# Mutations of a minibinder against an elongation factor EFG domain-containing protein

The starting design was a 93-residue minibinder that laid its β-sheet against a helix and a neighbouring strand of its target, an elongation factor EFG domain-containing protein. All structures and outcomes here were computed: a prediction, not an assay, decided each comparison.

Target sequence: MDVDTITAGDLFIVAGIEEVEVGDTLADSENPVALPRLEVDEPVLRMSFSVNTSPFAGREGDYVTSRHLRDRLAREVLGNVSIKLRDTDSPDVIEVAGRGELQLAVLIENMRREGYELQVSRPEVITREVDGKTHEPFERGTVDVPDEYVGAVTQALAPRRGRIVDMRQGDPGRTIMHFHAPSRGLIGFRSLLLTVTRGTALVHQSFAGFDAWAGEVPHRMGGAMIADRIGPVTAYALDNLQLRGTLFVEPGDEVYEGMVVGECARSEEMVVNAVRAKEKTNIRTHSHDDGVKLAAPVIHSLESAIEWIADDELVEITPKSIRIRKRWLGLEDRRRANKKG

Starting binder: FSNSKRPGEIVESVQIVFLAENGEPLKYLEYKATEVLKKIRKAVADLELTDDGLEKLKRQIAKSIETGDGLKFIIDSKKYGKIEVFTAVFYEP

Computed backbone of the complex, before any changes:
């Protein structure tokens, strides 16, 4: 129902105001009085959102330009007080800050479903300097799990610098664990817990202020397997590569130079040919593919990809695809970037 | 994953979690790294560890502090049988 006036305490919808954000005051036009702006939690994580620059850019999405990206993110800020934008030196790259990984992942997934293409960097916590020492955001939270999984949760928290502050019996057969951990240690924590507890974990966390840098948090053990050329992945190529690590692609998938197609067993990255075809032979036999057995690949979701990538990598996001790539696609460009770093 | 101590990092404290074999939480403790070995016997007296269990607990806590690694191990208790123990270390800023 459209109305011309409202009174204090009424609920209403207003349209046509172009530059308003949550926390602003709408006031009587004849006697305006500004209310204090609403306070909101400060952002904890930041990510770079950028225009898709992969060789496959524009194949799937309707919205692929920097103007599309900027307009969409500007609209998000109007509706979401916990998200902040900051311009960068590049018009194609916008820094996006939010309360946590889940919030940013939901934003990215929504943009993906709306027809956008973009690239995102690994999440970084927003730090603060106190007396010359780095401080980082910490979270307070709870994990509610069946008793049989308490050990798995405890083991998951330790390397993430999580501190258990209380354990109590919940519902029969369940334990409620209270914890305090750096926000960067909790990147990927919910996903890990859901996996190891077979979906039974209930995780809740909230910002608990800043505290001293908690030390190293393990991220990933193996180096990237990096495609050296564009083309369709072959089973022949993957049969060899699976001996050297975990694959992220299947035969028939399209890849490009600089795309990450797997994780090496060793810590060093390697450049691979994922499109190699079997060479012809003169041997006429009635042979078949009985010798090609491929392990199941790890197919990254949006969340798993952003949790997995390194600082020199990006996640390419399109309506139908999630791809991991090196920030610099060409080997020579990567060498130059590493020397200047 | 690497929890190994880096050069210049000093372990400030260690947290220790004790679970029954079925996962039931029995106890959780946190002590400064410099105090834990002096205090641990009294702190776990109600768990009624065997002599070997107590010695293993002390050895593993010391190892966790020295390496900076979180450890998982099993100790013997007269009262509870097997107890799973987890350690986590925390560093000075």
């Amino acid at each position: 129902m459209d109305v011309d006036t409202i009174t204090a305490g009424d609920l209403f919808i207003v349209a046509g105001i172009e530059e308003v954000e949550v926390g602003d005051t709408l006031a009587d036009s004849e006697n305006p009085v500004a209310l204090p702006r609403l306070e909101v939690d400060e952002p904890v994580l930041r990510m770079s959102f950028s225009v898709n620059t992969s060789p496959f850019a524009g194949r799937e999405g309707d919205y692929v330009t920097s103007r599309h990206l900027r307009d969409r993110l500007a609209r998000e800020v109007l509706g979401n007080v916990s998200i902040k934008l900051r311009d960068t030196d590049s018009p194609d790259v916008i820094e996006v800050a939010g309360r946590g990984e889940l919030q940013l992942a939901v934003l990215i997934e929504n943009m993906r479903r709306e027809g956008y293409e973009l690239q995102v960097s690994r999440p970084e916590v927003i730090t603060r300097e106190v007396d010359g020492k780095t401080h980082e955001p910490f979270e307070r939270g709870t994990v509610d799990v069946p008793d049989e999984y308490v050990g798995a949760v405890t083991q998951a928290l330790a390397p993430r610098r999580g501190r258990i502050v209380d354990m109590r019996q919940g519902d029969p057969g369940r334990t409620i664990m209270h914890f305090h951990a750096p926000s960067r240690g909790l990147i990927g924590f919910r996903s890990l817990l859901l996996t190891v507890t077979r979906g039974t974990a209930l995780v809740h966390q909230s910002f608990a202020g800043f505290d001293a840098w908690a030390g190293e948090v393990p991220h990933r053990m193996g180096g990237a397997m990096i495609a050296d050329r564009i083309g369709p992945v072959t089973a022949y190529a993957l049969d060899n590569l699976q001996l050297r690590g975990t694959l992220f692609v299947e035969p028939g998938d399209e890849v490009y130079e600089g795309m990450v197609v797997g994780e090496c067993a060793r810590s060093e990255e390697m450049v691979v040919n994922a499109v190699r075809a079997k060479e012809k032979t003169n041997i006429r036999t009635h042979s078949h593919d009985d010798g090609v057995k491929l392990a199941a690949p790890v197919i990254h979701s949006l969340e798993s990809a952003i949790e997995w990538i390194a600082d020199d990598e990006l996640v390419e996001i399109t309506p139908k695809s999630i791809r991991i790539r090196k920030r610099w696609l060409g080997l020579e460009d990567r060498r130059r970037a590493n020397k200047k770093g | 994953f690497s929890n190994s101590k880096r050069p210049g990092e000093i372990v400030e404290s260690v947290q220790i979690v004790f679970l029954a074999e079925n996962g039931e939480p029995l106890k959780y403790l946190e002590y400064k790294a410099t105090e834990v070995l002096k205090k641990i016997r009294k702190a776990v007296a109600d768990l009624e560890l065997t002599d070997d269990g107590l010695e293993k607990l002390k050895r593993q806590i010391a190892k966790s502090i020295e390496t900076g690694d979180g450890l998982k191990f099993i100790i013997d208790s007269k009262k509870y049988g097997k107890i799973e123990v987890f350690t986590a270390v925390f560093y000075e800023p």

On the binder's first strand, Gln15 hydrogen-bonded to the backbone of target Ile164, Val17 lay against target Thr154 and Met167, and Leu19 touched target Val150. On its second strand, Tyr28 met target Val165 and Asp166, and Glu30 formed a salt bridge with target Arg163. On its fourth, Phe86 and Ala88 covered the target helix, while Phe90 rested on target Arg161, Gly162 and Arg163. Both ends of the binder reached the target loop around Glu216.

## 1. F1Y + F86I

F1Y + F86I left the binder's predicted potency about the same. Binder Tyr1 kept the phenylalanine's contact with target Pro218 and added Pro159. Binder Ile86 covered target Gly151, Thr154 and Gln155 as Phe86 had, suggesting that this helix face did not require an aromatic ring. Binder Lys72 also gained a hydrogen bond to target Gln155, without net benefit. The starting design was retained.

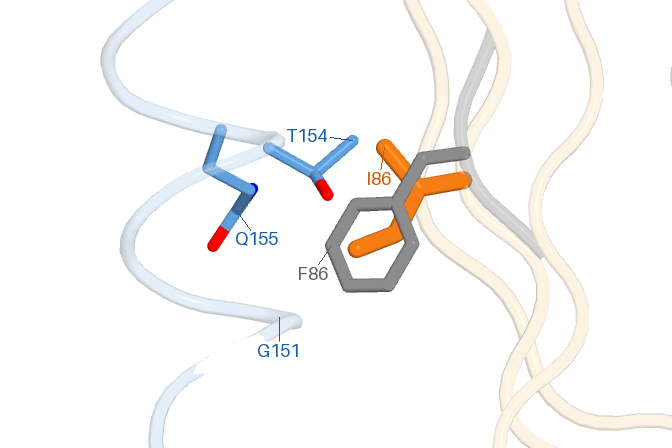
F86I beside target Gly151, Thr154 and Gln155, with the old side chain gray, the new one orange and target residues blue. These views use one predicted model apiece and draw its polar contacts as dashes; the text follows the consensus of the predictions, so the two can differ.

## 2. Y28L + K72R

Following Y28L + K72R, the binder was predicted to bind more strongly, and both mutations were carried forward. Binder Tyr28 had hydrogen-bonded to target Asp166 and the backbone of Val165. Leucine gave up those bonds and made nonpolar contact with target Ile164 and Val165. Binder residue 72, on the third strand, only grazed target Gln155 as either lysine or arginine.

The binder also shifted, losing side-chain packing against target Arg161, Glu216 and Pro218. The smaller leucine may have let the sheet settle better, but neither mutation was tested alone.

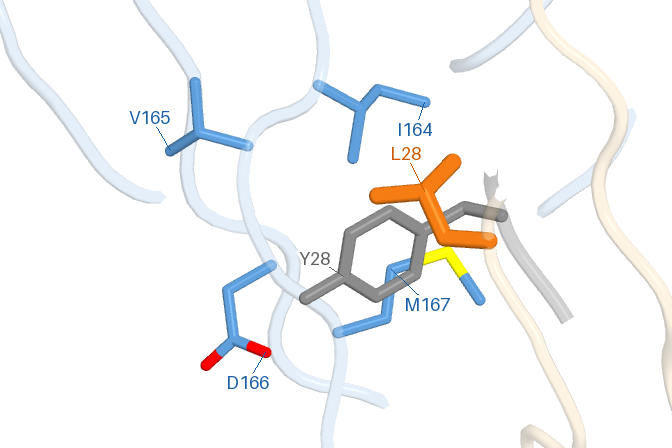
Y28L beside target Ile164, Val165, Asp166 and Met167.

## 3. V17E + F86T

The binder was changed by V17E + F86T, and what followed was a severe impairment of predicted binding. Binder Val17 had rested against target Thr154 and Met167, and binder Phe86 against target Gly151. The mutant could not be placed reliably on the target. Burying a glutamate's charge beside methionine would plausibly be costly, although this pair alone could not separate that effect from the loss of the ring.

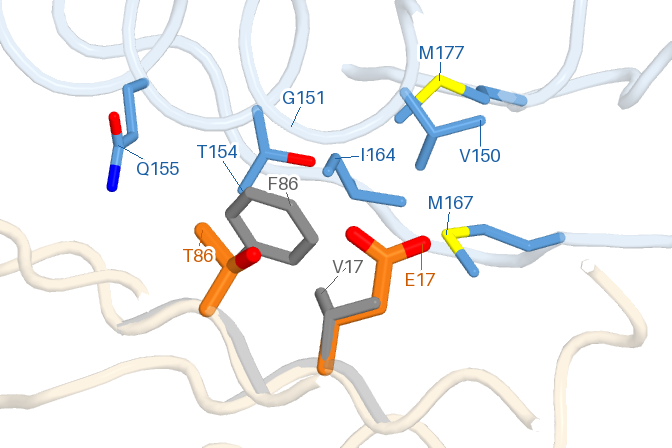
V17E + F86T laid onto the earlier design's pose, near target Gly151, Thr154, Gln155 and Met167.

## 4. F90D

If tested, F90D would be expected to come out far behind the best design so far. The ring of binder Phe90 had covered target Ala158, Gly162 and Arg163, where the helix turns into the strand. With aspartate, no dependable binding arrangement emerged, despite the target arginines nearby. A short, charged side chain probably could neither cover this surface nor repay the cost of shedding its water.

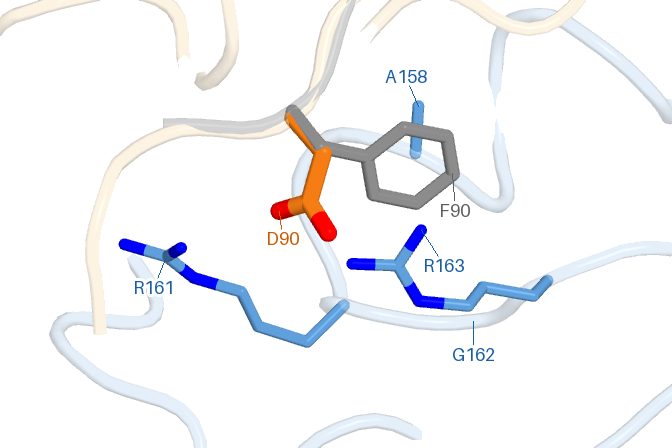
F90D laid onto the earlier design's pose, near target Ala158, Arg161, Gly162 and Arg163.

## 5. F90H + Y91F

Predicted binding by the F90H + Y91F mutant surpassed that of the best design so far, and both mutations were kept. Binder His90 maintained a ring against target Ala158 and Arg163 and added a hydrogen bond to the backbone of Gly162, which a phenylalanine side chain cannot make. Binder residue 91 bonded to target Arg161 through its own backbone both before and after losing its hydroxyl. Elsewhere, binder Ser13 gained a hydrogen bond to target Arg163, while binder Pro25 left target Met167. The added bonds may have helped, but the gain belonged to the pair.

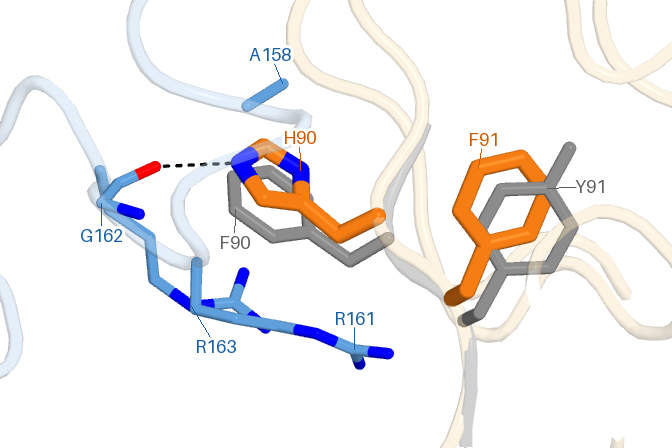
F90H + Y91F beside target Ala158, Arg161, Gly162 and Arg163.

## 6. E12R + E30R

With E12R + E30R, the binder was predicted to hold the target far less firmly. Binder Glu30 had paired with target Arg163, and Glu12, on the binder's first strand, had brushed the same residue. The mutant yielded no trustworthy complex. Reversing both charges presumably replaced attraction to that arginine with repulsion.

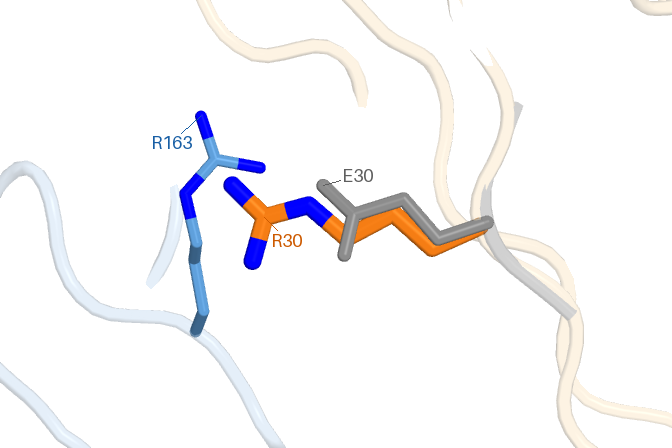
E30R laid onto the earlier design's pose, near target Arg163.

## 7. P93M

P93M rendered the binder far less potent in the prediction. The binder's terminal Pro93 had sat on target Ala214, whereas methionine touched Gly215 and the whole binder moved. Binder Arg6, Gln15 and Pro25 gained packing, but binder Ser13 lost its hydrogen bond to target Arg163, and the backbones of binder Leu71 and Thr87 lost theirs to target Gln155. The rigid proline may have helped to maintain an alignment that a flexible methionine could not.

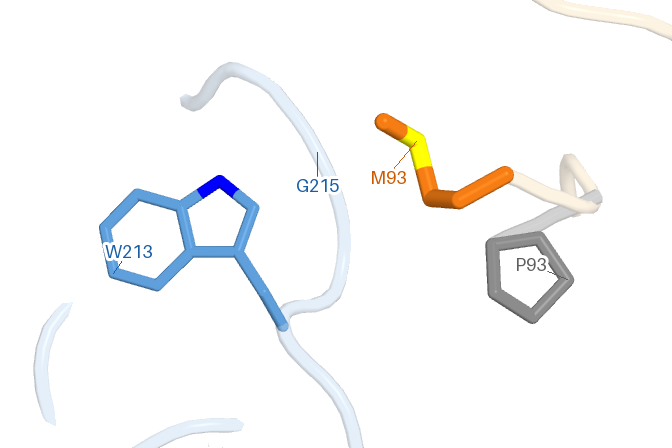
P93M near target Trp213 and Gly215, with the old binder laid onto the new pose.

## 8. E30H + A88E

Following E30H + A88E, computed binding was much weaker, and the binder's placement became uncertain. Histidine, being mostly neutral, would be a poor substitute for binder Glu30 in the salt bridge with target Arg163. Binder Ala88 had lain against target Thr154 and Gln155, where a glutamate would risk burying an unpaired charge. Either mutation could have caused the loss.

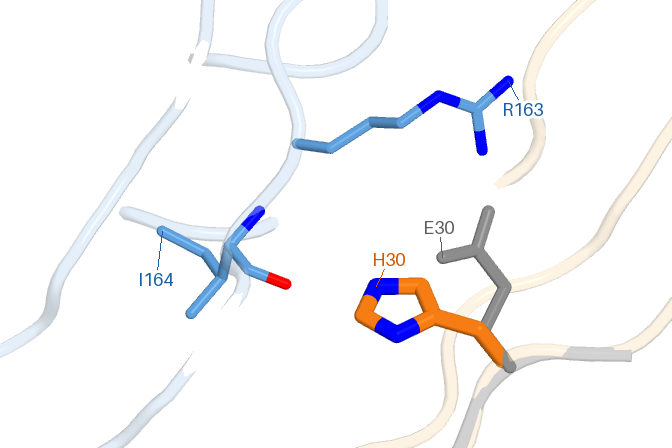
E30H laid onto the earlier design's pose, near target Arg163 and Ile164.

## 9. Q15W + A88V

The binder was changed by Q15W + A88V, and the predicted result was a large impairment. Binder Gln15 had hydrogen-bonded to the backbone of target Ile164, and binder Ala88 had touched target Thr154 and Gln155. No reliable complex was available to show new contacts. Tryptophan may have broken the bond and crowded the target strand, though a contribution from the branched valine could not be excluded.

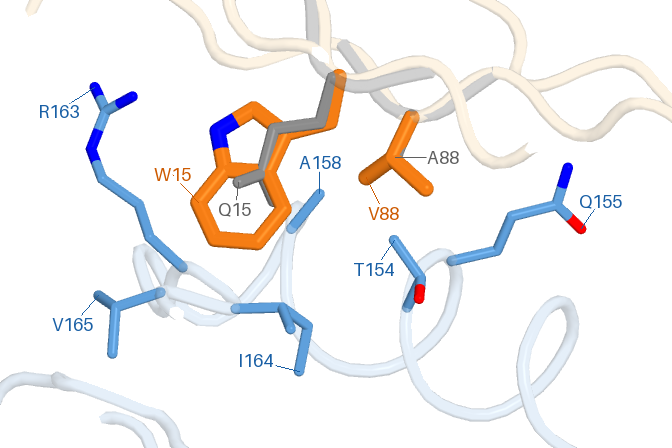
Q15W + A88V laid onto the earlier design's pose, near target Thr154, Gln155, Arg163 and Ile164.

## 10. L71R

In a test, L71R would be expected to fall behind the best design so far. Leu71, on the binder's third strand, had bonded through its backbone to target Gln155, whereas arginine made no consistent target contact. Since the lost bond involved the main chain, leucine probably acted by holding that stretch in position. A new salt bridge between binder Arg6 and target Glu216 did not make up the difference.

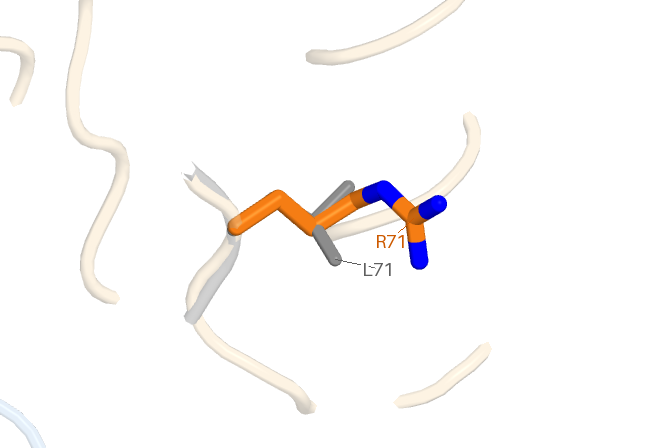
L71R with the old binder laid onto the new pose and no target residue near enough to be drawn.

## 11. F86T

Modelled binding by the F86T mutant surpassed that of the best design so far, and the mutation was carried forward. By this stage binder Phe86 touched only target Gly151, while threonine reached Thr154 and Gln155 as well. A compact, partly polar side chain seemed to suit this helix face. Binder Gln15 gained packing against target Ile164, and binder Pro25 moved from target Thr175 to Met167 and Arg168. The result pointed to V17E as the likely cause of the loss in mutant 3, although the backgrounds differed.

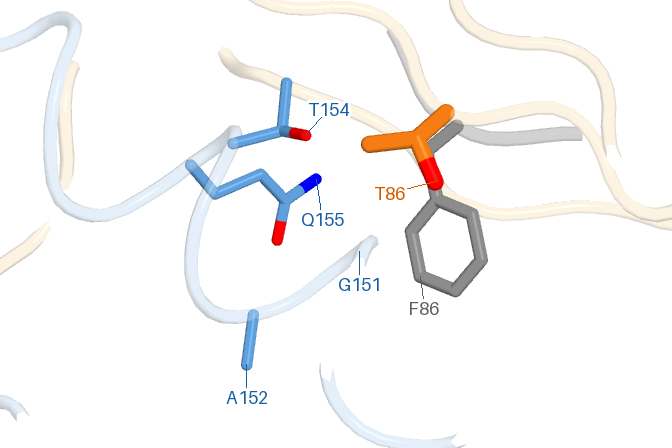
F86T beside target Gly151, Ala152, Thr154 and Gln155.

## 12. L19F + L71I

With L19F + L71I, the modelled binder held the target much less firmly. Binder Phe19 touched target Val150 just as leucine had, so its bulk reached no new partner. Binder Ile71 lost the backbone hydrogen bond to target Gln155, and binder Pro25 lost contact with target Arg168. The broken bond echoed L71R and suggested a preference for leucine at 71, but the ring at 19 may also have contributed.

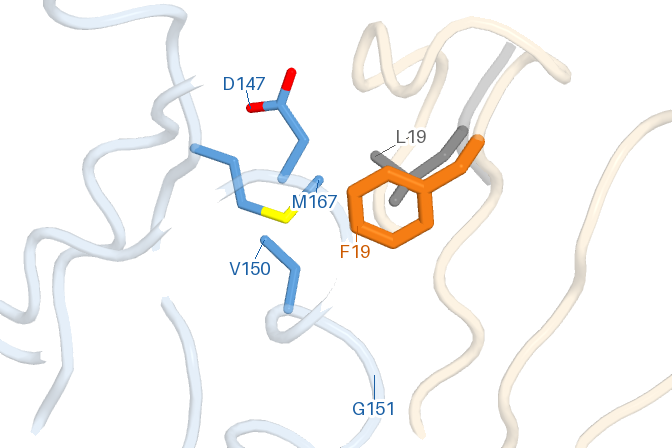
L19F beside target Asp147, Val150, Gly151 and Met167.

## 13. H90F

H90F rendered the binder neither clearly more nor less potent in the prediction, so His90 stayed. The restored phenylalanine gave up the hydrogen bond to the backbone of target Gly162 but spread over Ala158, Arg161, Gly162 and Arg163. Broader packing apparently balanced the lost bond. The gain in mutant 5 therefore could not simply be credited to histidine, and what both residues offered over aspartate was probably a largely uncharged ring.

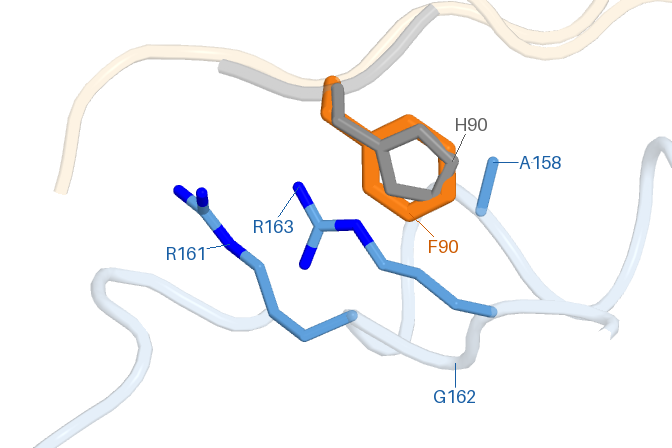
H90F beside target Ala158, Arg161, Gly162 and Arg163.

## 14. A88L

Following A88L, the binder was predicted to bind about as strongly as before, and the mutation was not kept. Binder Ala88 had touched target Thr154, while leucine reached the nonpolar target residues Leu157, Ala158 and Ile164. The binder repositioned, gaining contacts through Glu9, Phe91 and Pro93 and losing others through Ser13, Pro25 and Leu28. The site thus accepted a larger hydrophobic residue, with gains and losses that seemed to cancel.

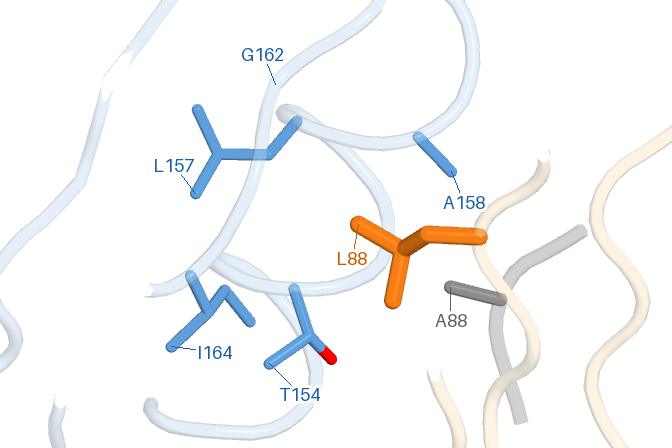
A88L beside target Thr154, Leu157, Ala158, Gly162 and Ile164.

## 15. R6M + E30W

The binder was changed by R6M + E30W, and a large impairment of computed binding followed. Arg6, in the binder's opening loop, had leaned on target Pro218 while lying near the like charge of target Arg161. Methionine removed that close approach of charges but made no lasting target contact. Binder Trp30 still touched target Arg163 but could not form the salt bridge. Losing the bridge was a plausible cause, though it was not isolated from the loop mutation.

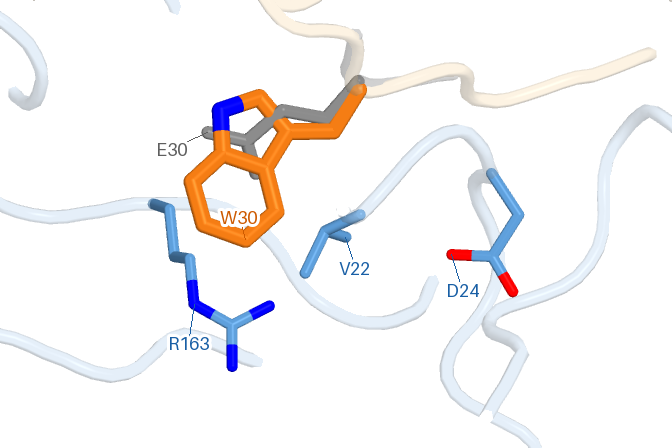
E30W near target Val22, Asp24 and Arg163, with the old binder laid onto the new pose.

## 16. E30Q + R72Y

If tested, E30Q + R72Y would be expected to finish far behind the best design so far. Binder Gln30 resembled glutamate in shape and still lay against target Arg163, but lacked the charge for a salt bridge. Binder Arg72 had by now settled against target Gly151 and Gln155, whereas tyrosine only brushed Gln155, and the binder shifted. Both the missing charge and the reduced helix contact could have mattered.

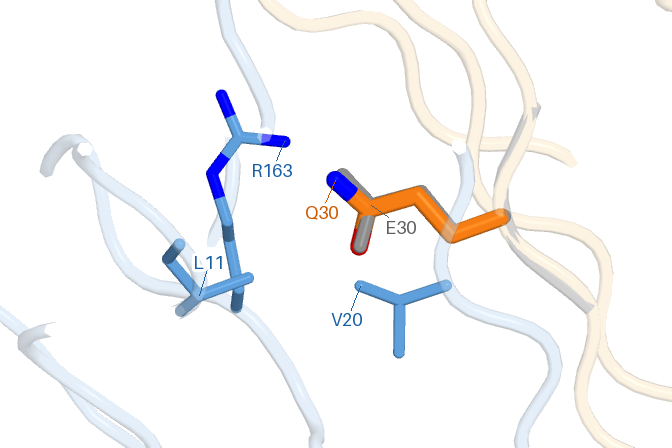
E30Q near target Leu11, Val20 and Arg163, with the old binder laid onto the new pose.

## The final design and the target's preferences

The best design overall was mutant 11, which carried Y28L + K72R + F86T + F90H + Y91F. Its predicted binding was far better than that of the start, and its interface was modelled with confidence.

Final binder: FSNSKRPGEIVESVQIVFLAENGEPLKLLEYKATEVLKKIRKAVADLELTDDGLEKLKRQIAKSIETGDGLRFIIDSKKYGKIEVTTAVHFEP

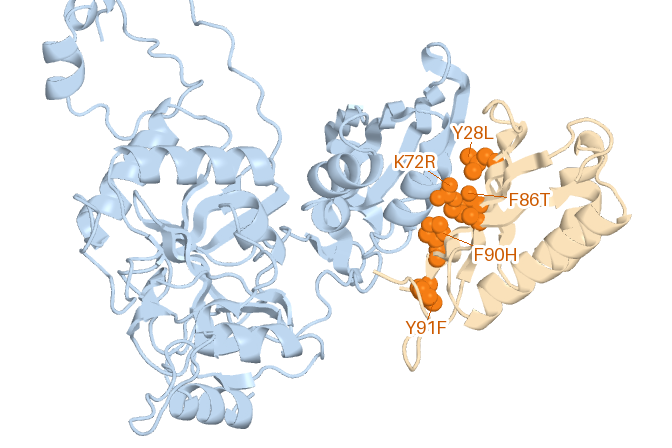
The final complex, with the target pale blue, the binder pale orange and the side chains that differ from the start as orange spheres.

Along the target strand, the predictions favored a glutamate at binder position 30, paired with target Arg163. Every mutant that replaced it fared far worse, although each carried a second mutation. The best design also kept hydrogen bonds from binder Ser13 and Gln15, with aliphatic side chains at 17, 19 and 28.

Against the target helix and the turn after it, the predictions favored a compact threonine over phenylalanine at binder position 86, and a ring, either histidine or phenylalanine, at 90. Alanine and leucine served about equally at 88. Binder Leu71 and Pro93 were preferred to their replacements, perhaps because they preserved backbone hydrogen bonding to target Gln155, on which binder Arg72 also rested.

The predictions argued most directly against aspartate at binder position 90, methionine at 93 and arginine at 71. Paired mutations also cast doubt on acids at 17 or 88, bulky aromatics at 15 or 19, and positive charge facing target Arg163.